# A helical minibinder on bacterial translation initiation factor IF-3

The binder covered a largely helical surface of bacterial translation initiation factor IF-3. Nonpolar side chains formed the middle of this surface, with charged and polar ones around the rim. The starting minibinder, 69 residues long, laid two helices and their connecting loop across it. Every structure and every effect on binding described here was a computational prediction, not a measurement.

Target sequence: MFQPRIRANEWIRVPEVFLIDETGTSRGIISTREALNLARTADLDLVEVSPNAKPPVAKILDFGKYKYEQTKAQQRSRRGQNDGAVKEVRLSVKIDSHDFEVKAKRAEKFLSQGNKVKAGILFKGREIVHAHLGEALINRFIDRLVNTAKIEQAPTRQGRSIHTILSPK

Starting design: SAQERINRAEQAHYEGFAAKLFAFDAEKRREYGPDFDYTAEDEAELRRMYQEYFRENREMVARLRREAQ

Each round mutated the running best and was compared with it. Residues numbered up to 69 below belong to the binder, and all higher numbers to the target.

## The central patch and its borders

Round 1 introduced Y14R, a large predicted loss. The binder's Tyr14, on helix 1, had rested against target Val93, Leu133, Ala136 and Leu137 while hydrogen bonding to the Val93 backbone. With arginine there, the complex could not be modelled reliably. Putting a flexible, charged side chain into this nonpolar pocket probably sacrificed the ring's fit and added a cost for burying charge.

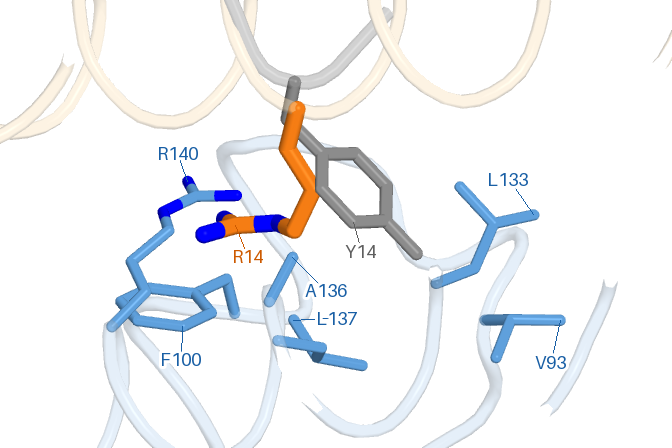
Y14R laid onto the earlier pose near Val93, Leu133, Ala136 and Leu137, with the old side chain gray, the new one orange and target residues blue. Here and below, any dashes link polar atoms that lie close in one sampled model; a bond that most other predictions lack is treated as absent in the text.

In round 2, E10D left predicted binding essentially unchanged. Glu10 of helix 1 had lain against target Arg140, close to the like-charged Asp143. The shorter aspartate formed a salt bridge with Arg140, but the binder shifted, gaining some contacts while Tyr14 and Phe17 lost Ala136. These changes may have cancelled, and Glu10 stayed.

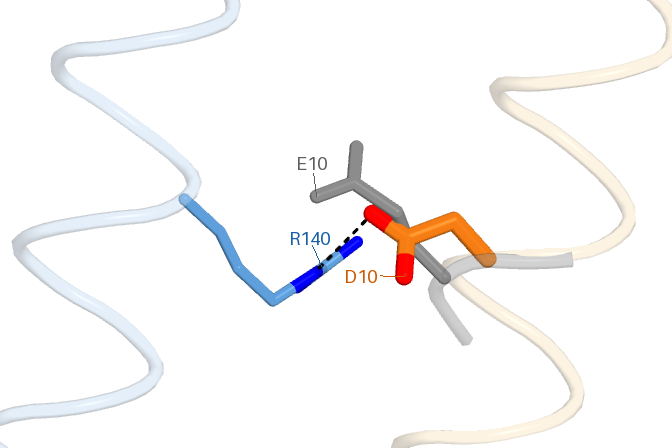
E10D beside target Arg140.

Y14D+Y50F, in round 3, came out far behind in the prediction. No dependable pose emerged. Aspartate put a short, charged group in the Tyr14 pocket, while phenylalanine removed the hydroxyl of Tyr50, a helix 2 residue that had hydrogen bonded to target Asn139. Round 1 made position 14 the likelier cause, but the two effects were not separated.

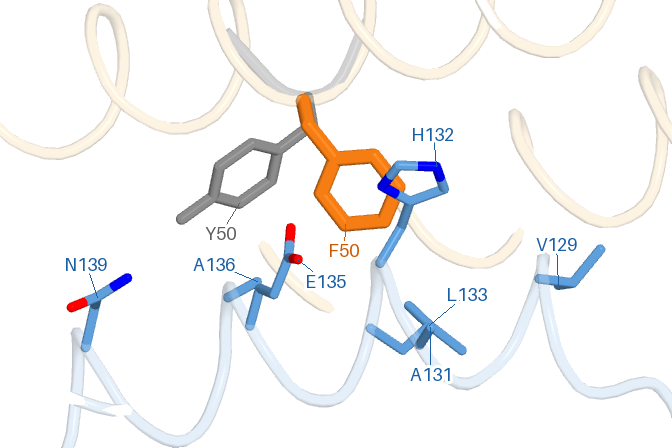
Y50F laid onto the earlier pose near target His132, Glu135, Ala136 and Asn139.

Round 4 tested F54M, which was superior by the score. Phe54 on helix 2 had only grazed target Asn139, whereas methionine settled against it, and the binder's Leu21 also picked up target Val129. A flexible, unbranched side chain probably followed this surface better than a rigid ring. The variant became the running best.

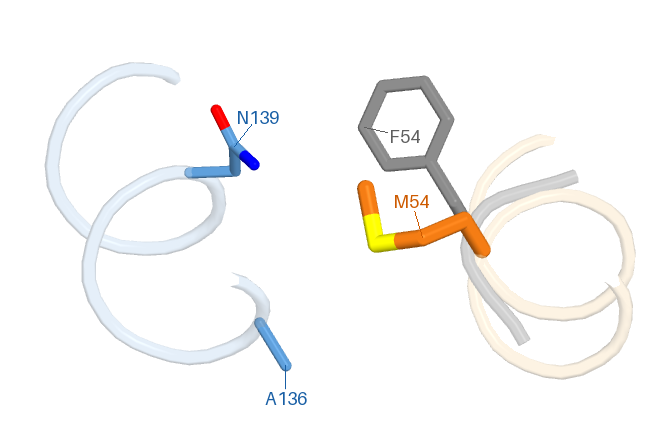
F54M beside target Ala136 and Asn139.

Y14W+F17E was predicted to be strongly deleterious in round 5. The binder's Phe17 had covered target His132, Leu133 and Ala136, one helical turn from Tyr14. The variant had no trustworthy pose, so its contacts were unknown. Tryptophan may have been too bulky for the pocket, glutamate too polar for the adjoining patch, or both.

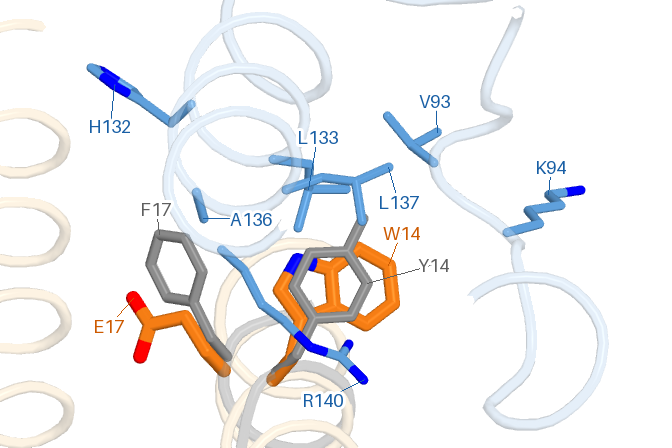
Y14W+F17E laid onto the earlier pose near target Val93, His132, Leu133, Ala136 and Leu137.

## Around the target's Ile128 to Arg140 stretch

Round 6, R47S, was predicted to be neutral. Arginine and serine at this helix 2 position both merely brushed target His132, and losing the contact between Leu21 and target Val129 carried no evident cost. Arg47 was retained.

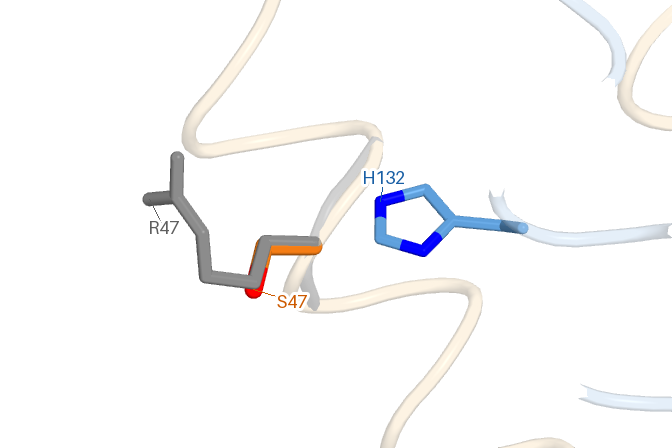
R47S beside target His132, with the old binder laid onto the new pose.

With E10K in round 7, predicted binding was sharply reduced. The binder could no longer be placed with confidence. Although lysine might have paired with target Asp143, it also brought positive charge toward Arg140 and Arg144. Since aspartate had been tolerated, repulsion from the arginines was a plausible explanation.

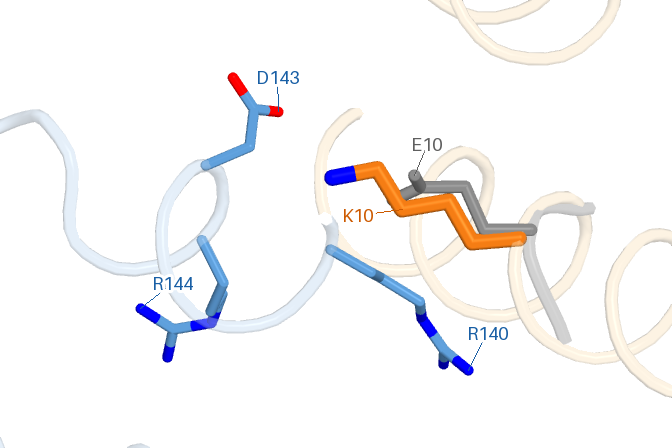
E10K laid onto the earlier pose near target Arg140, Asp143 and Arg144.

M54L, in round 8, was inferior by the score. Leucine made only marginal contact with target Asn139, much as phenylalanine had. Elsewhere, Tyr14 lost its packing against target Val93, and Leu21 and Phe22 lost Val129. Hydrophobicity alone seemed insufficient at position 54, where methionine's reach and shape probably mattered.

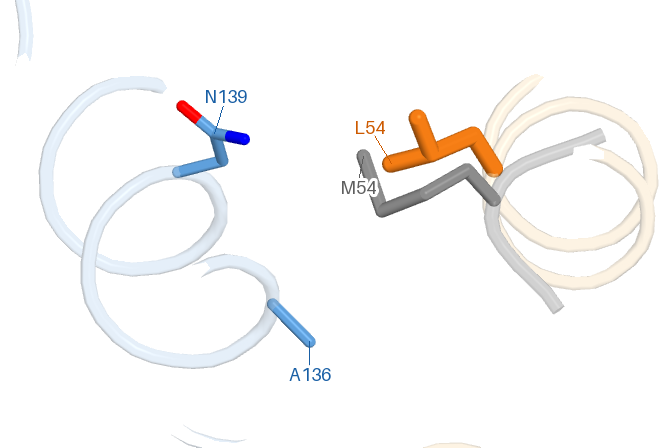
M54L beside target Ala136 and Asn139.

Round 9 combined Y14K+Y38L and gave a large predicted loss. Tyr38, in the binder's loop, had been leaning on target Ile128, but no credible pose was available to show what leucine did there. Lysine in the nonpolar Tyr14 pocket echoed round 1, though the loop mutation could also have contributed.

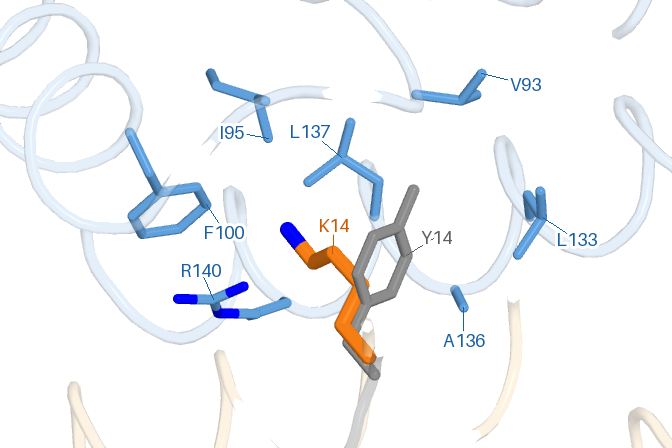
Y14K laid onto the earlier pose near target Val93, Leu133, Ala136 and Leu137.

In round 10, Y38V+Y53D came out behind in the prediction. Valine preserved the loop's contact with target Ile128. On helix 2, however, Tyr53 had covered target Ala136, and aspartate found no lasting partner. That lost nonpolar cover was the more obvious suspect, although neither mutation was tested alone.

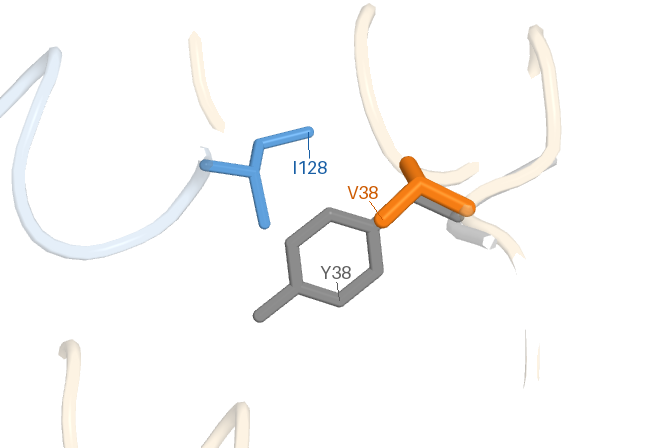
Y38V beside target Ile128, with the old binder laid onto the new pose.

Round 11 brought M54K, and predicted binding was reduced. Lysine gave up methionine's contact with target Asn139 without forming a stable replacement, and Phe22 and Asp25 lost target Val129. Lysine is also long and flexible, but its charged tip probably preferred solvent. The running best kept Met54.

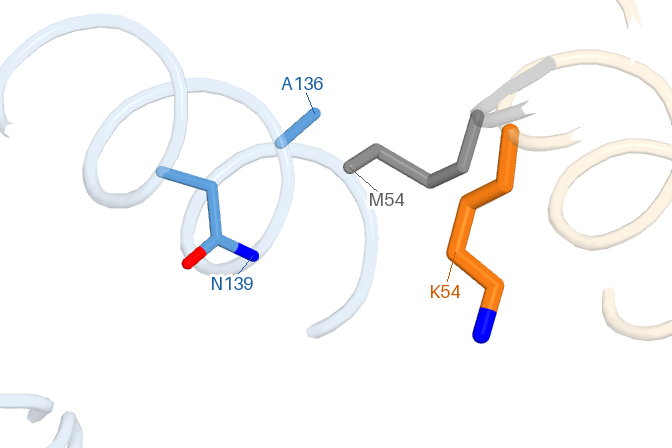
M54K beside target Ala136 and Asn139.

## The two ends of the interface

Q3R was predicted to be beneficial in round 12. Near the start of helix 1, Gln3 had rested on target Arg144. Arginine kept that contact and added a salt bridge to target Glu101, which apparently outweighed its proximity to the positive Lys105 and Arg144. The mutation joined F54M in the running best.

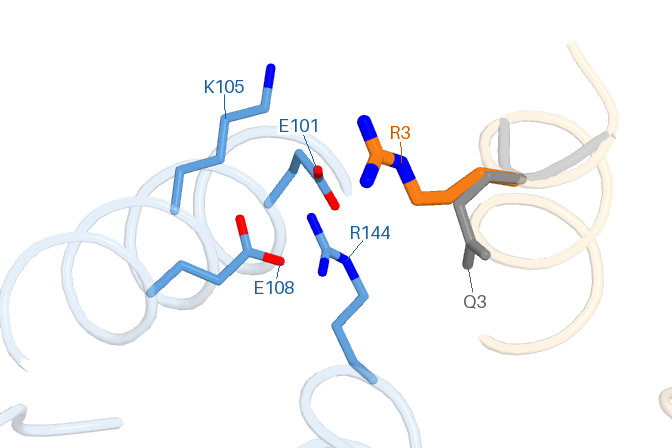
Q3R near target Glu101, Lys105 and Arg144, with the old binder laid onto the new pose.

Round 13 tried L46F, with no appreciable change in the score. Leu46 on helix 2 had scarcely reached target His132, while phenylalanine spread across Ile128, Val129 and His132. The binder's Tyr38 also gained a hydrogen bond to target Arg126. The contacts did not explain why this fuller interface brought no advantage, and the running best stayed as it was.

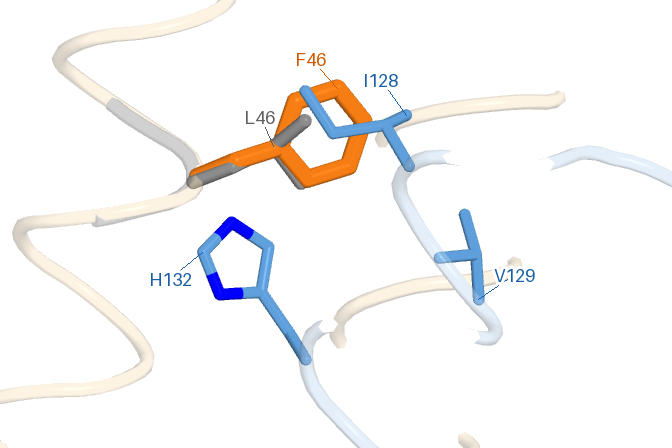
L46F beside target Ile128, Val129 and His132.

Q11L produced a predicted loss in round 14. Gln11 on helix 1 had hydrogen bonded to the target's Ile95 backbone and to Arg140. Leucine lay against target Ser97 and Phe100 but could make neither bond, and the pose shifted. Nonpolar contact seemed a poor substitute for the amide's directional interactions.

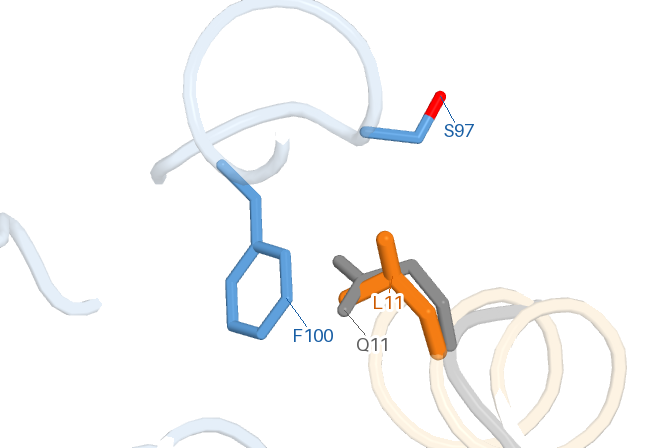
Q11L beside target Ser97 and Phe100, with the old binder laid onto the new pose.

In round 15, L46F+Y50T came out ahead in the prediction. Phe46 again covered target Ile128, Val129 and His132. Tyr50 had lain over His132, Glu135 and Ala136 and hydrogen bonded to Asn139, whereas the smaller threonine hydrogen bonded to His132. Because L46F alone had been neutral, the gain appeared to need Y50T, either for its own bond or because it made room for the ring one turn away. Both mutations entered the running best.

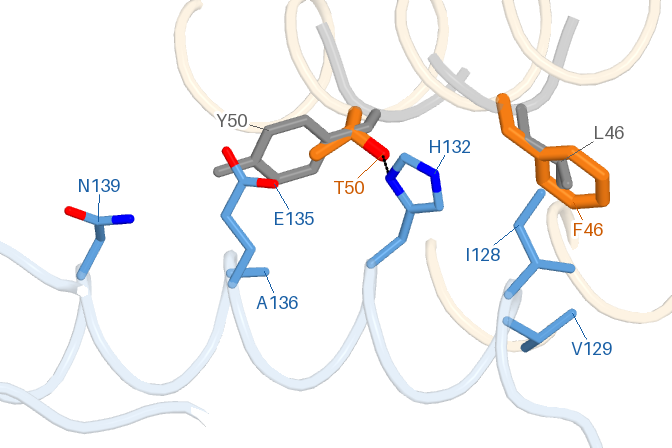
L46F+Y50T near target Ile128, Val129, His132, Glu135, Ala136 and Asn139.

R29I+R65F, in round 16, was far inferior by the score. Isoleucine at position 29 on helix 1 kept contact with target Arg126 and removed a like-charge pairing. Phenylalanine at position 65, late in helix 2, gave up the salt bridge to target Asp143 and found no steady partner. The bridge from Arg3 to target Glu101 also disappeared. Those lost ion pairs offered a likely explanation, though neither mutation was isolated.

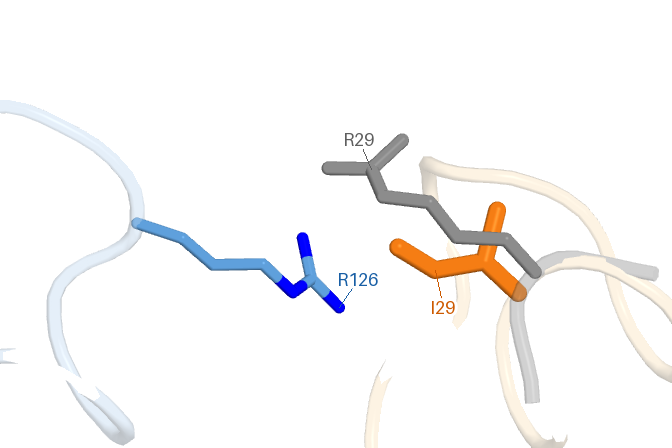
R29I beside target Arg126.

## The contact face of helix 1

Predicted binding was about unchanged by F22I in round 17. The binder's Phe22 had touched target Val129 and Leu133, while isoleucine only skimmed Val129. The ring therefore seemed dispensable, perhaps because neighbouring side chains still covered the patch. The mutation was not carried forward.

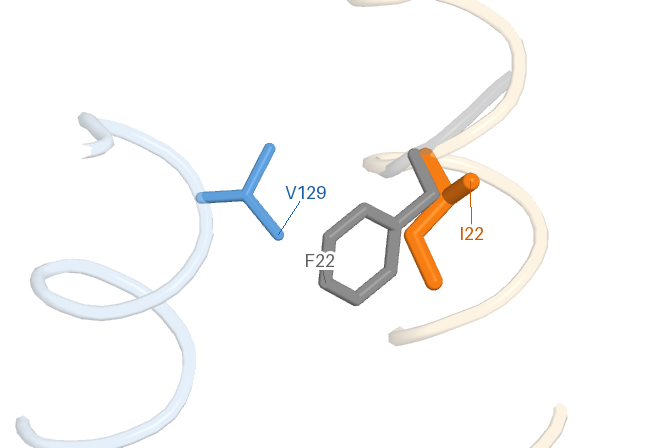
F22I beside target Val129, with the old binder laid onto the new pose.

Round 18, L21V, was predicted to be strongly deleterious. The binder's Leu21 had spanned target Val129 and Leu133, but the shorter valine reached only Val129. The salt bridges from Arg47 to target Glu135 and from Arg65 to target Asp143 were lost too. Reduced cover over Leu133, together with valine's weaker preference for helices, may have disturbed how the whole binder sat.

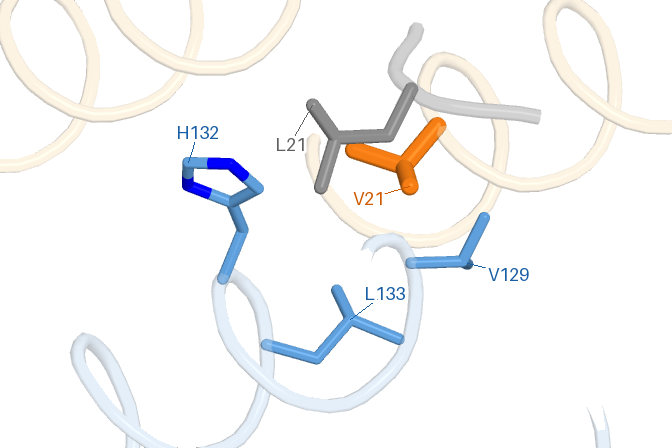
L21V near target Val129, His132 and Leu133.

In round 19, Q11Y was inferior by the score. Tyrosine maintained packing against target Asp96 and Ser97 but lost glutamine's hydrogen bonds to Ile95 and Arg140, and Arg3 lost its bridge to Glu101. As with leucine, simply occupying the space appeared insufficient, and Gln11 stayed.

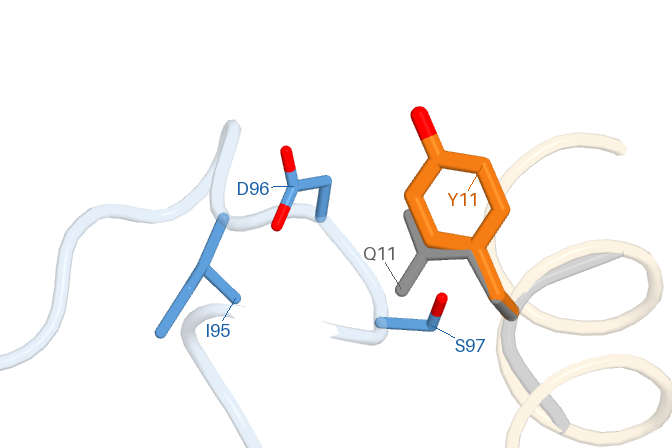
Q11Y near target Ile95, Asp96 and Ser97, with the old binder laid onto the new pose.

## The complete interface

The overall best was the round 15 design, carrying Q3R+L46F+Y50T+F54M. It came out far ahead of the starting design in the prediction, with a confidently modelled interface.

Final design: SARERINRAEQAHYEGFAAKLFAFDAEKRREYGPDFDYTAEDEAEFRRMTQEYMRENREMVARLRREAQ

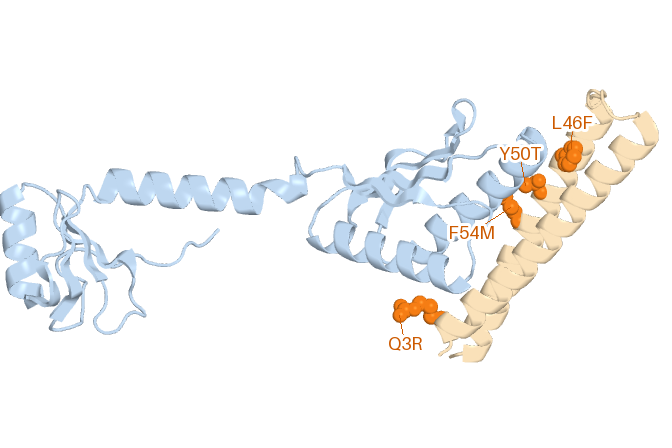
The final complex, with the target pale blue, the binder pale orange and the side chains that differ from the start as orange spheres.

At the centre, the predictions favored well-fitted, uncharged cover over target Val93, Val129, Leu133, Ala136 and Leu137. The binder's Tyr14 supplied both a ring and a backbone hydrogen bond, and Leu21 had the length to reach Leu133. Phe17 and Tyr53 added cover, though they were only changed in pairs with other residues. On helix 2, the preferred side chains were flexible, nonpolar methionine at 54 and the combination of aromatic Phe46 with small, polar Thr50 around target His132.

At the rim, the predictions favored specific polar partners: Gln11 for the target's Ile95 backbone and Arg140, an acidic residue at 10 beside Arg140, Arg3 for Glu101, and probably Arg65 for Asp143. Positions 22 and 47 each tolerated the smaller residue tried. The changes to avoid, by these predictions, were replacing Tyr14, especially with a charged residue, placing positive charge at 10, shortening Leu21, swapping Met54 for a branched, aromatic or charged side chain, and trading the hydrogen bonds of Gln11 for bulk.